Target, an aldo/keto reductase from Micromonosporaceae (possibly a single domain of it): MIAEGKVRYFGLSEAGPDTIRRAHAVHPVSVLQTEYSIFERAVEDEVLPVLRKLGIGFVAYSPLGRGFLTSEVKPAAEYPENDMRRHDERWQPGNYDTNAAAIRELTALAEGKGIKVTQLALAWLLAQGPDIVPIPGTRSPQRLAENLAAARVDLTPDDLDRIRQILPDGAAGARYNAAMLPAWQ

Starting binder, a 70-residue minibinder: SDSEERLVEELERLEERFLGAVAEVFREFRRNPGGGPSKDRRERALAVFMAASNEMFELAEEVFRELSRQ

The two are predicted to dock like this:
Amino acid sequence: MIAEGKVRYFGLSEAGPDTIRRAHAVHPVSVLQTEYSIFERAVEDEVLPVLRKLGIGFVAYSPLGRGFLTSEVKPAAEYPENDMRRHDERWQPGNYDTNAAAIRELTALAEGKGIKVTQLALAWLLAQGPDIVPIPGTRSPQRLAENLAAARVDLTPDDLDRIRQILPDGAAGARYNAAMLPAWQ
Amino acid sequence: SDSEERLVEELERLEERFLGAVAEVFREFRRNPGGGPSKDRRERALAVFMAASNEMFELAEEVFRELSRQ
Repeated sequence: MIAEGKVRYFGLSEAGPDTIRRAHAVHPVSVLQTEYSIFERAVEDEVLPVLRKLGIGFVAYSPLGRGFLTSEVKPAAEYPENDMRRHDERWQPGNYDTNAAAIRELTALAEGKGIKVTQLALAWLLAQGPDIVPIPGTRSPQRLAENLAAARVDLTPDDLDRIRQILPDGAAGARYNAAMLPAWQ
Repeated sequence: SDSEERLVEELERLEERFLGAVAEVFREFRRNPGGGPSKDRRERALAVFMAASNEMFELAEEVFRELSRQ
């Protein structure tokens, strides 16, 4: 749990549906913060429906797919040894090629709308509902302004359908490799 | 150490402000739905979230470094 004792509001991080229900029954939960993007879709199955039923807001972190949704991504081997992407399954040969092809298609869609693929990714999250707000991280003033402008992007039903065709279930490759999976509670 | 204690307390205050700001944004969206938040409200929400998140991240890194030196 992120912050409890001193605040009027109660938030959770990375909680599964049963944990959310139990916590909410003890004290109303205001916000859940979990990874969500065009690339990472796990929350759609059960977590988001539970939040909507309970009236809990959602903060999407890593909204740019840990940097994959940026047009400047490269294969795992080209990152420093201590970079998380070096070992991320989505950046490994095979998966990377599949994901990079999807990024090229998303970039083409974004260019047709006169926006950046990063703005498309953020606008997609905002389009998933009024209960979802992304938190893209950047210290660059230019990227900050670029990210804020995504709030003004309109995605049509055809745009959303096209994104679904490109990545119906998100990225190729597991969110975490098998050694990391036990972290989900 | 006194510096560690002050950093932890500051992080706790920032967490309270972050959760408060985020929760109030969602409450505001619900109070005034009109088919969802306006573009101005979405832009404002993003700005608030990004600013608060950046402050928390910087202080959390400082706290982590200080605690790791124990």

The site is a largely nonpolar surface of strands, loops and helices. The binder's first helix lies across target Y9, V31 and V133. Its second runs along target I135, P136 and L148 and forms salt bridges with target R152 and D154. All structures and binding outcomes here are computational estimates, and none has been measured. Each design mutates the incumbent, the best binder so far, and is compared with it.

The first design makes E43->A and L46->D in the second helix, and predicted affinity decreases. In the incumbent, E43 forms a salt bridge with target R152, while L46 rests against target P134, L148 and A151. The variant cannot be placed reliably, so its contacts are unknown. Removing a charge pair and pushing a carboxylate into a nonpolar patch could both be costly. The starting binder stays.

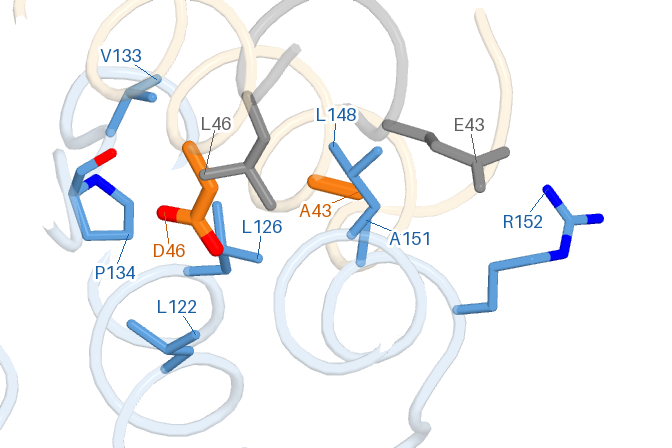
L46->D and E43->A overlaid on the earlier pose near target P134, L148, A151 and R152, with old side chains gray, new ones orange and target residues blue. Each close-up shows one of several predicted models, with close polar atoms joined by dashes; the text counts only contacts that most of the models share.

With F18->W and M50->W, predicted affinity increases. F18, in the first helix, only grazes target Q33, whereas W18 packs against target Q33, V59 and I135. In the second helix, W50 keeps the methionine's contacts with target P136, L144, N147 and L148 and adds a hydrogen bond to the backbone of target P134. Tryptophan offers both a broad ring and an NH donor, which may explain the gain, though either mutation could be responsible. Both enter the incumbent.

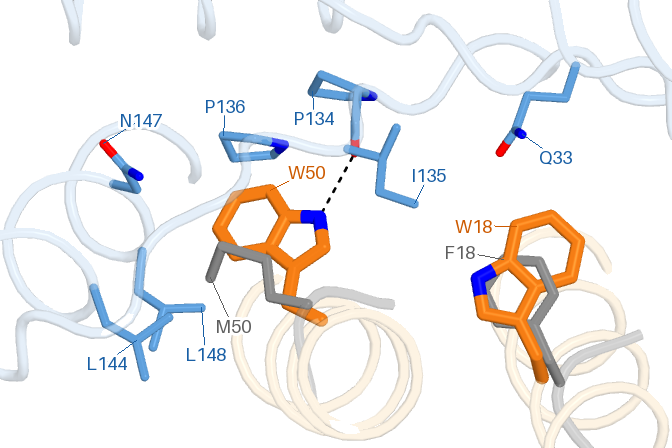
M50->W and F18->W among target Q33, P134, I135, P136 and L148.

Combining L19->S, A23->Y, K39->Y and L46->I brings a large predicted loss. Beforehand, L19 and A23 sit on target Y9, K39 pairs with target D154, and L46 touches target L126. No trustworthy pose emerges afterward. Serine may give up nonpolar cover on target Y9 while tyrosine crowds it, but the cause cannot be separated from the other changes. None is kept.

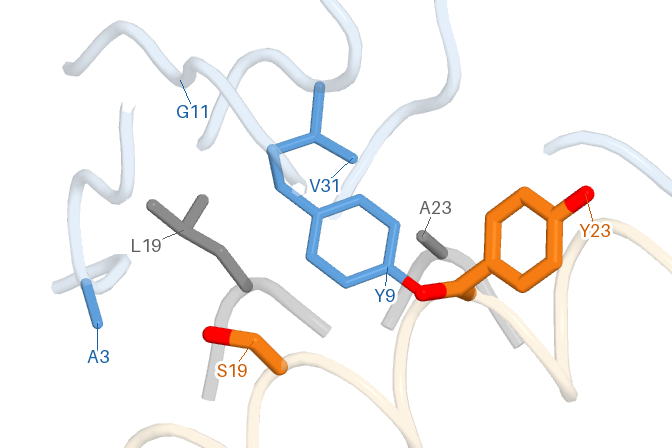
L19->S and A23->Y near target Y9, G11 and V31.

The next design carries E12->R, A23->L, A47->P and F57->L, and its predicted affinity falls. Position 12 hardly reaches target M1 either way. L23 meets target S30 where alanine met target Y9, and L57 loses the phenylalanine's packing on target I135 and G137. P47 still touches target L148, but proline lacks the backbone NH that a helix needs and may distort it. The incumbent holds.

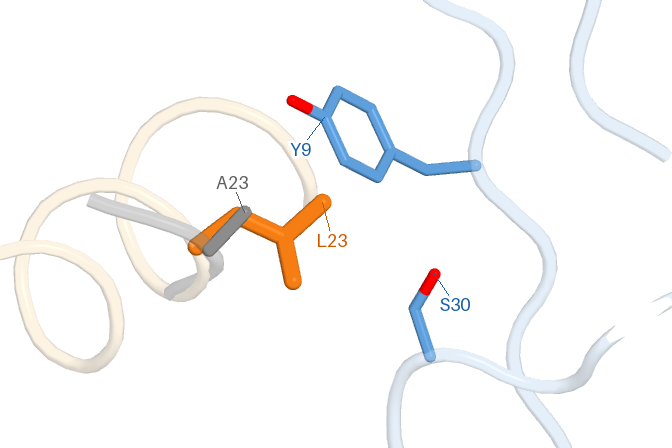
A23->L beside target Y9 and S30.

E16->Q and F26->I, both in the first helix, give a predicted gain. E16 has no stable contact in the incumbent, while Q16 packs on target Y9 and hydrogen-bonds to its backbone. Glutamine's amide can donate a hydrogen bond, which glutamate's carboxylate cannot. I26 retains target G57, D131 and V133 but gives up target F58 and I132, and binder V22 now reaches target V59. The smaller side chain may let the helix settle differently. Both mutations carry forward.

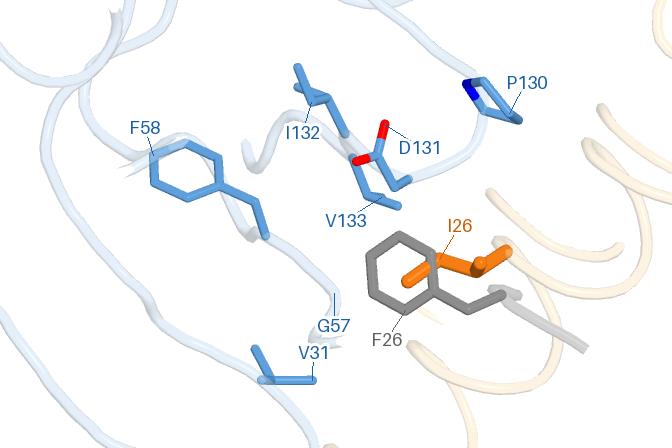
F26->I against target G57, F58, D131, I132 and V133.

Predicted affinity decreases with Q16->V and D40->E. Valine is short and has no polar group, and both the packing and the hydrogen bond with target Y9 disappear. E40 preserves the aspartate's salt bridge to target R152, although binder K39 loses a hydrogen bond to that residue's backbone. Position 16 looks the likelier cause, but it is not changed alone. Q16 and D40 remain.

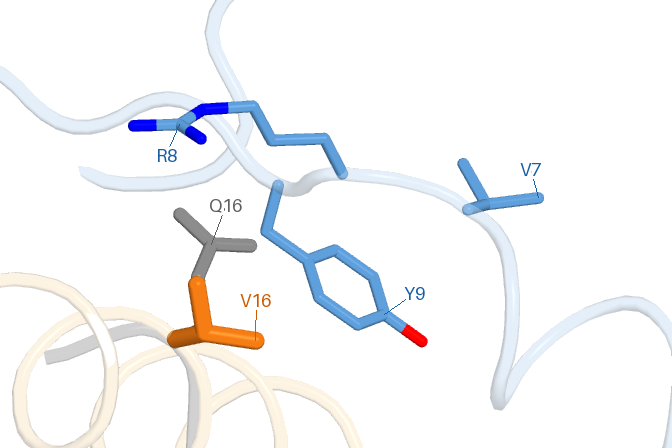
Q16->V near target V7, R8 and Y9.

For R17->D with L46->V, predicted affinity drops sharply. Neither residue at position 17 holds a target contact. L46 lightly touches target L126, V133, L148 and A151, whereas the shorter valine only brushes target L148. Nearby, binder K39 loses its hold on target R152, and E43 its packing on target L148. Leucine may help seat this end of the second helix, though the charge reversal at 17 could also affect the binder's fold. Both mutations are discarded.

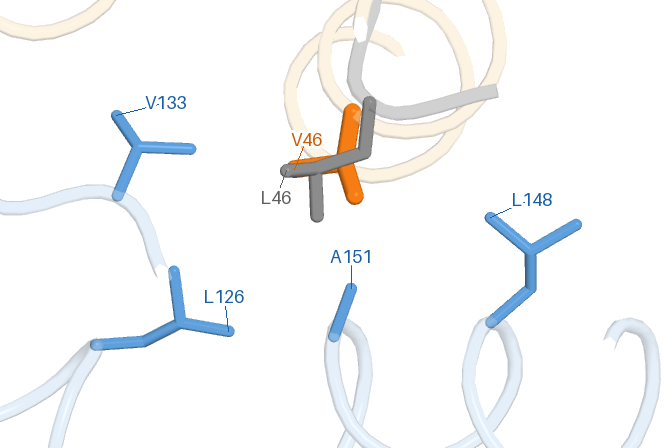
L46->V among target L126, V133, L148 and A151.

Q16->G together with F49->S produces a large predicted loss. Glycine scarcely touches target Y9 and gives up the hydrogen bond, and it also tends to destabilize helices. F49 covers target V59, V133 and I135, while S49 just skims target V133. A small polar residue seems a poor match for that nonpolar surface, but both helices lose contacts, so the blame is uncertain. The incumbent stands.

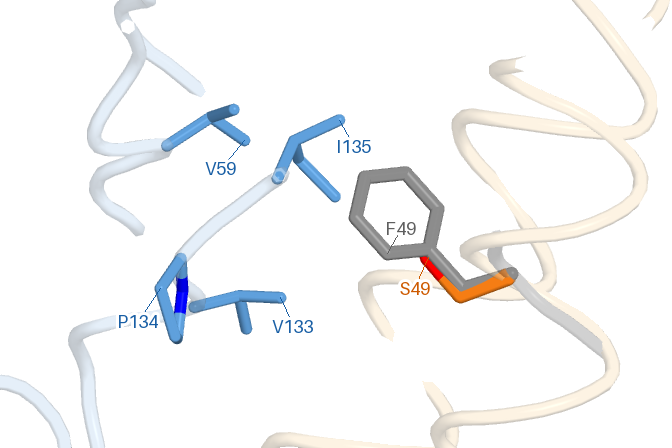
F49->S over target V59, V133 and I135.

A47->R and F49->V leave predicted affinity essentially unchanged. R47 packs on target L148 as alanine does, presumably through its aliphatic stem. V49 makes only faint contact with target V133 and I135, while binder W50 picks up target I135. The ring at 49 therefore appears dispensable, at least with a nonpolar replacement. Neither mutation is adopted.

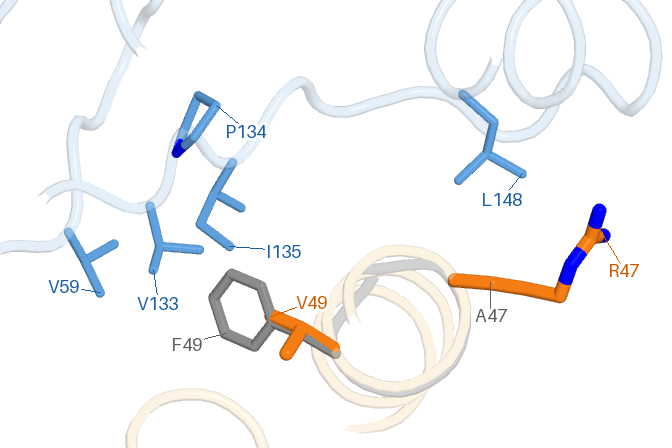
F49->V and A47->R near target V59, V133, I135 and L148.

With R42->W and F49->I, predicted affinity holds level. R42 lies at the edge of target A151, and W42 instead packs on target L126. I49 keeps target V133 but not V59 or I135. Along the first helix, hydrogen bonds to target Y9 and G55 appear as other packing is lost, so the changes may offset each other. The incumbent is retained.

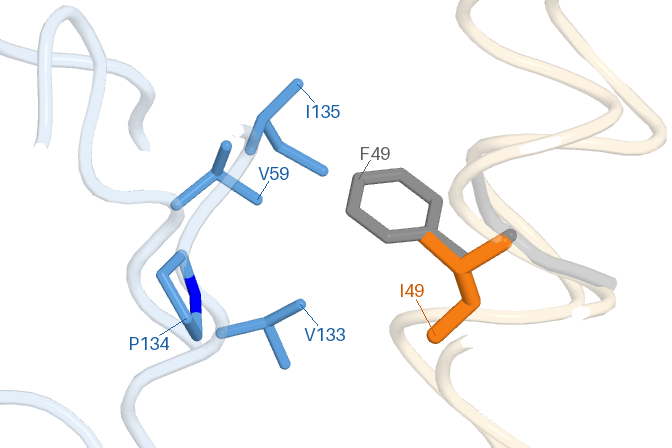
F49->I beside target V59, V133 and I135.

R30->K and P33->L raise predicted affinity. R30, near the end of the first helix, packs on target P130. K30 keeps the positive charge and also packs on target D131, though no salt bridge is seen. Position 33, in the connecting loop, has no lasting target contact before or after. Binder F29 gains target V133 and R42 hydrogen-bonds to the backbone of target A151, so a shift in seating may contribute. This becomes the incumbent.

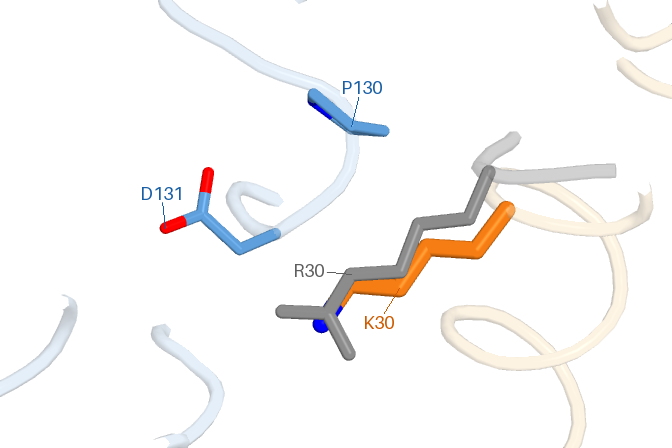
R30->K next to target P130 and D131.

The design with A23->V, V25->T, K39->L and S53->H shows a predicted gain. V23 stays on target Y9 and T25 on target V133. L39 trades the lysine's salt bridge with target D154 for packing on it, and still touches target R152. S53 barely reaches target I135, whereas the larger H53 packs against target I135 and P136. Binder R42 also gains a hydrogen bond to the backbone of target V153. Fuller coverage at 53 is a plausible contributor, but all four mutations arrive together and all are kept.

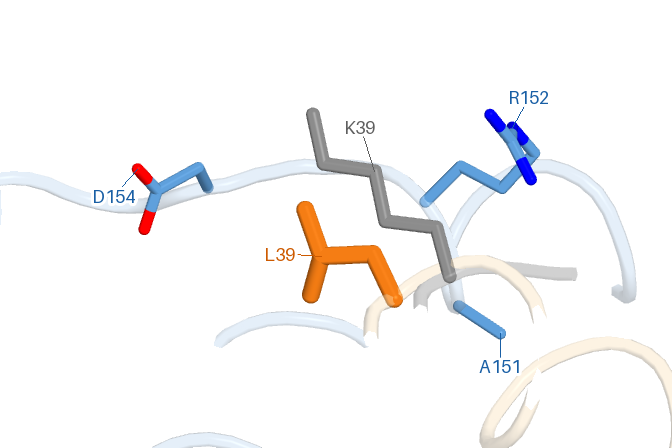
K39->L beside target A151, R152 and D154.

S3->E and A47->R make no appreciable difference to predicted affinity. Position 3 stays clear of the target, and R47 again simply takes over the alanine's contact with target L148. Its extra length and charge find no new partner. The incumbent is unchanged.

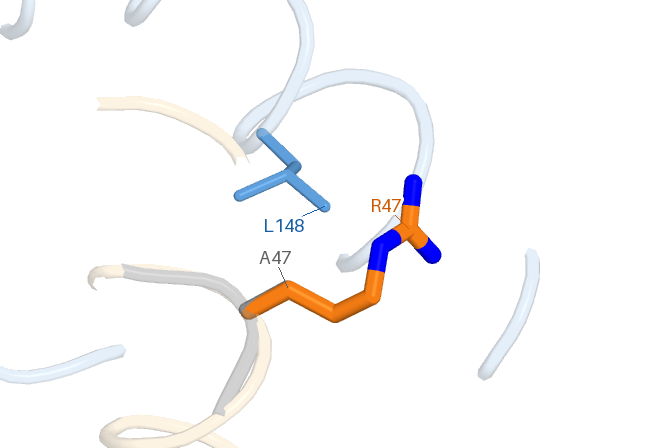
A47->R against target L148.

D2->A with F29->R lowers predicted affinity steeply. Position 2 makes no steady contact in either form. F29 packs on target L126, P130 and V133. R29 loses V133 but hydrogen-bonds to the backbone of target L126, G129, P130 and I132, while binder R42 loses its packing on target L126 and its bond to target A151. The new hydrogen bonds probably fail to repay the cost of stripping water from a charged group and removing a nonpolar ring. Neither mutation survives.

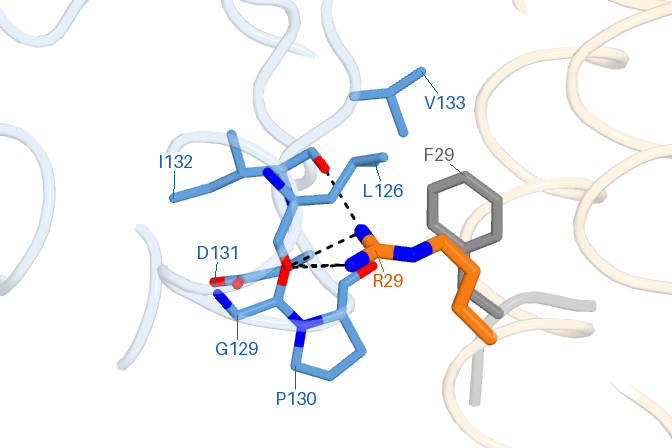
F29->R among target L126, G129, P130, I132 and V133.

After E12->F and L39->K, predicted affinity is about the same. Position 12 remains off the interface. K39 restores the salt bridge with target D154, while binder R42 loses its bond to target V153. The charge pair seems to bring no net advantage over leucine, which suggests that K39->L did not drive the earlier gain. L39 stays.

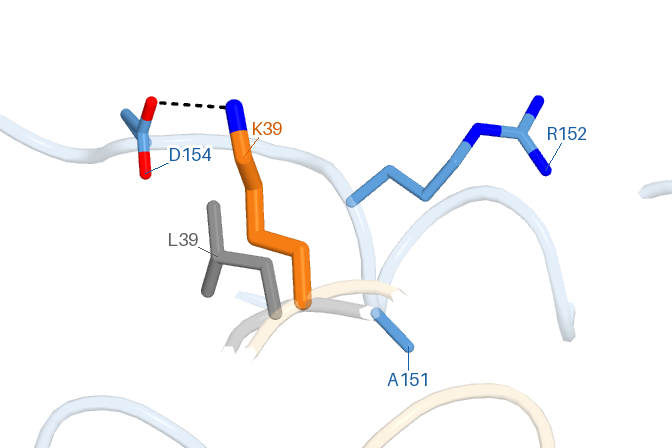
L39->K near target R152 and D154.

E15->T, W18->F, L39->K and F49->V together have little effect on predicted affinity. Position 15 has no stable contact either way. F18 keeps target V59 and exchanges target Q33 for I135, K39 again pairs with target D154, and V49 holds target V133 just as phenylalanine does. Tolerance of F18 hints that W50 mattered more in the tryptophan pair, although the surrounding sequence now differs. The incumbent remains.

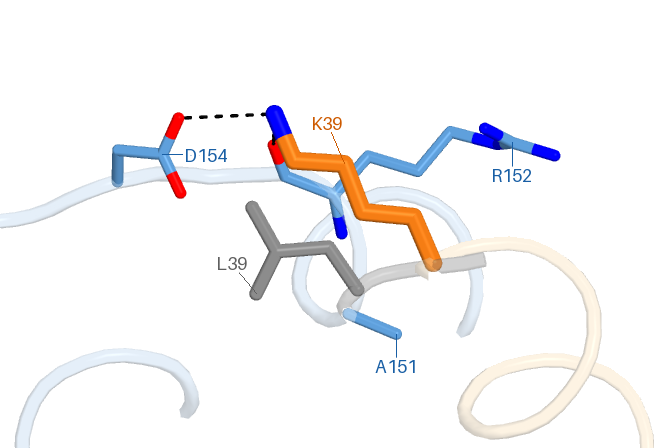
L39->K alongside target A151, R152 and D154.

The best design overall carries E16->Q, F18->W, A23->V, V25->T, F26->I, R30->K, P33->L, K39->L, M50->W and S53->H. Its interface is modelled with confidence, and its predicted affinity is far above that of the starting binder.

Final binder: SDSEERLVEELERLEQRWLGAVVETIREFKRNLGGGPSLDRRERALAVFWAAHNEMFELAEEVFRELSRQ

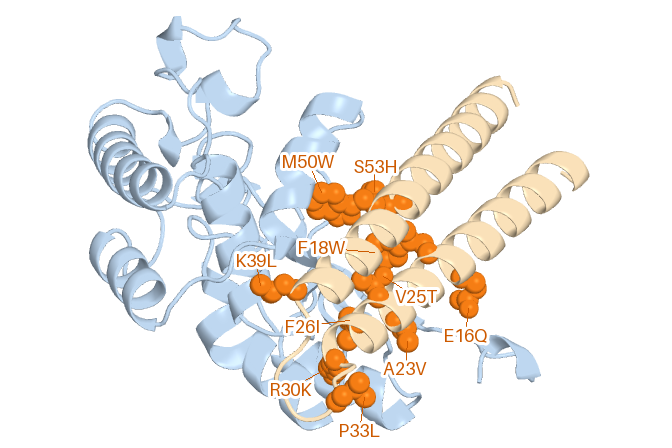
The final complex, with the target pale blue, the binder pale orange and side chains that differ from the start as orange spheres.

The predictions favor nonpolar coverage along both helices, supported by hydrogen bonds to the target backbone. On the first helix, they favor glutamine at 16, leucine at 19 and a compact residue at 23 around target Y9. They also favor an aromatic at 18 near target V59, isoleucine at 26 and phenylalanine at 29 over target V133, and lysine at 30 beside target P130 and D131. On the second, they favor leucine at 46 against target L148, tryptophan at 50 bonding to target P134, histidine at 53 on target I135 and P136, and acidic residues at 40 and 43 facing target R152. Position 39 accepts leucine or lysine, 47 alanine or arginine, and 49 phenylalanine, valine or isoleucine.

Because mutations always come in groups, each preference is an inference. With that caution, the predictions argue against charge at 29 or 46, valine or isoleucine at 46, serine at 19 or 49, bulk at 23, proline at 47, and any residue at 16 too short to bond with target Y9.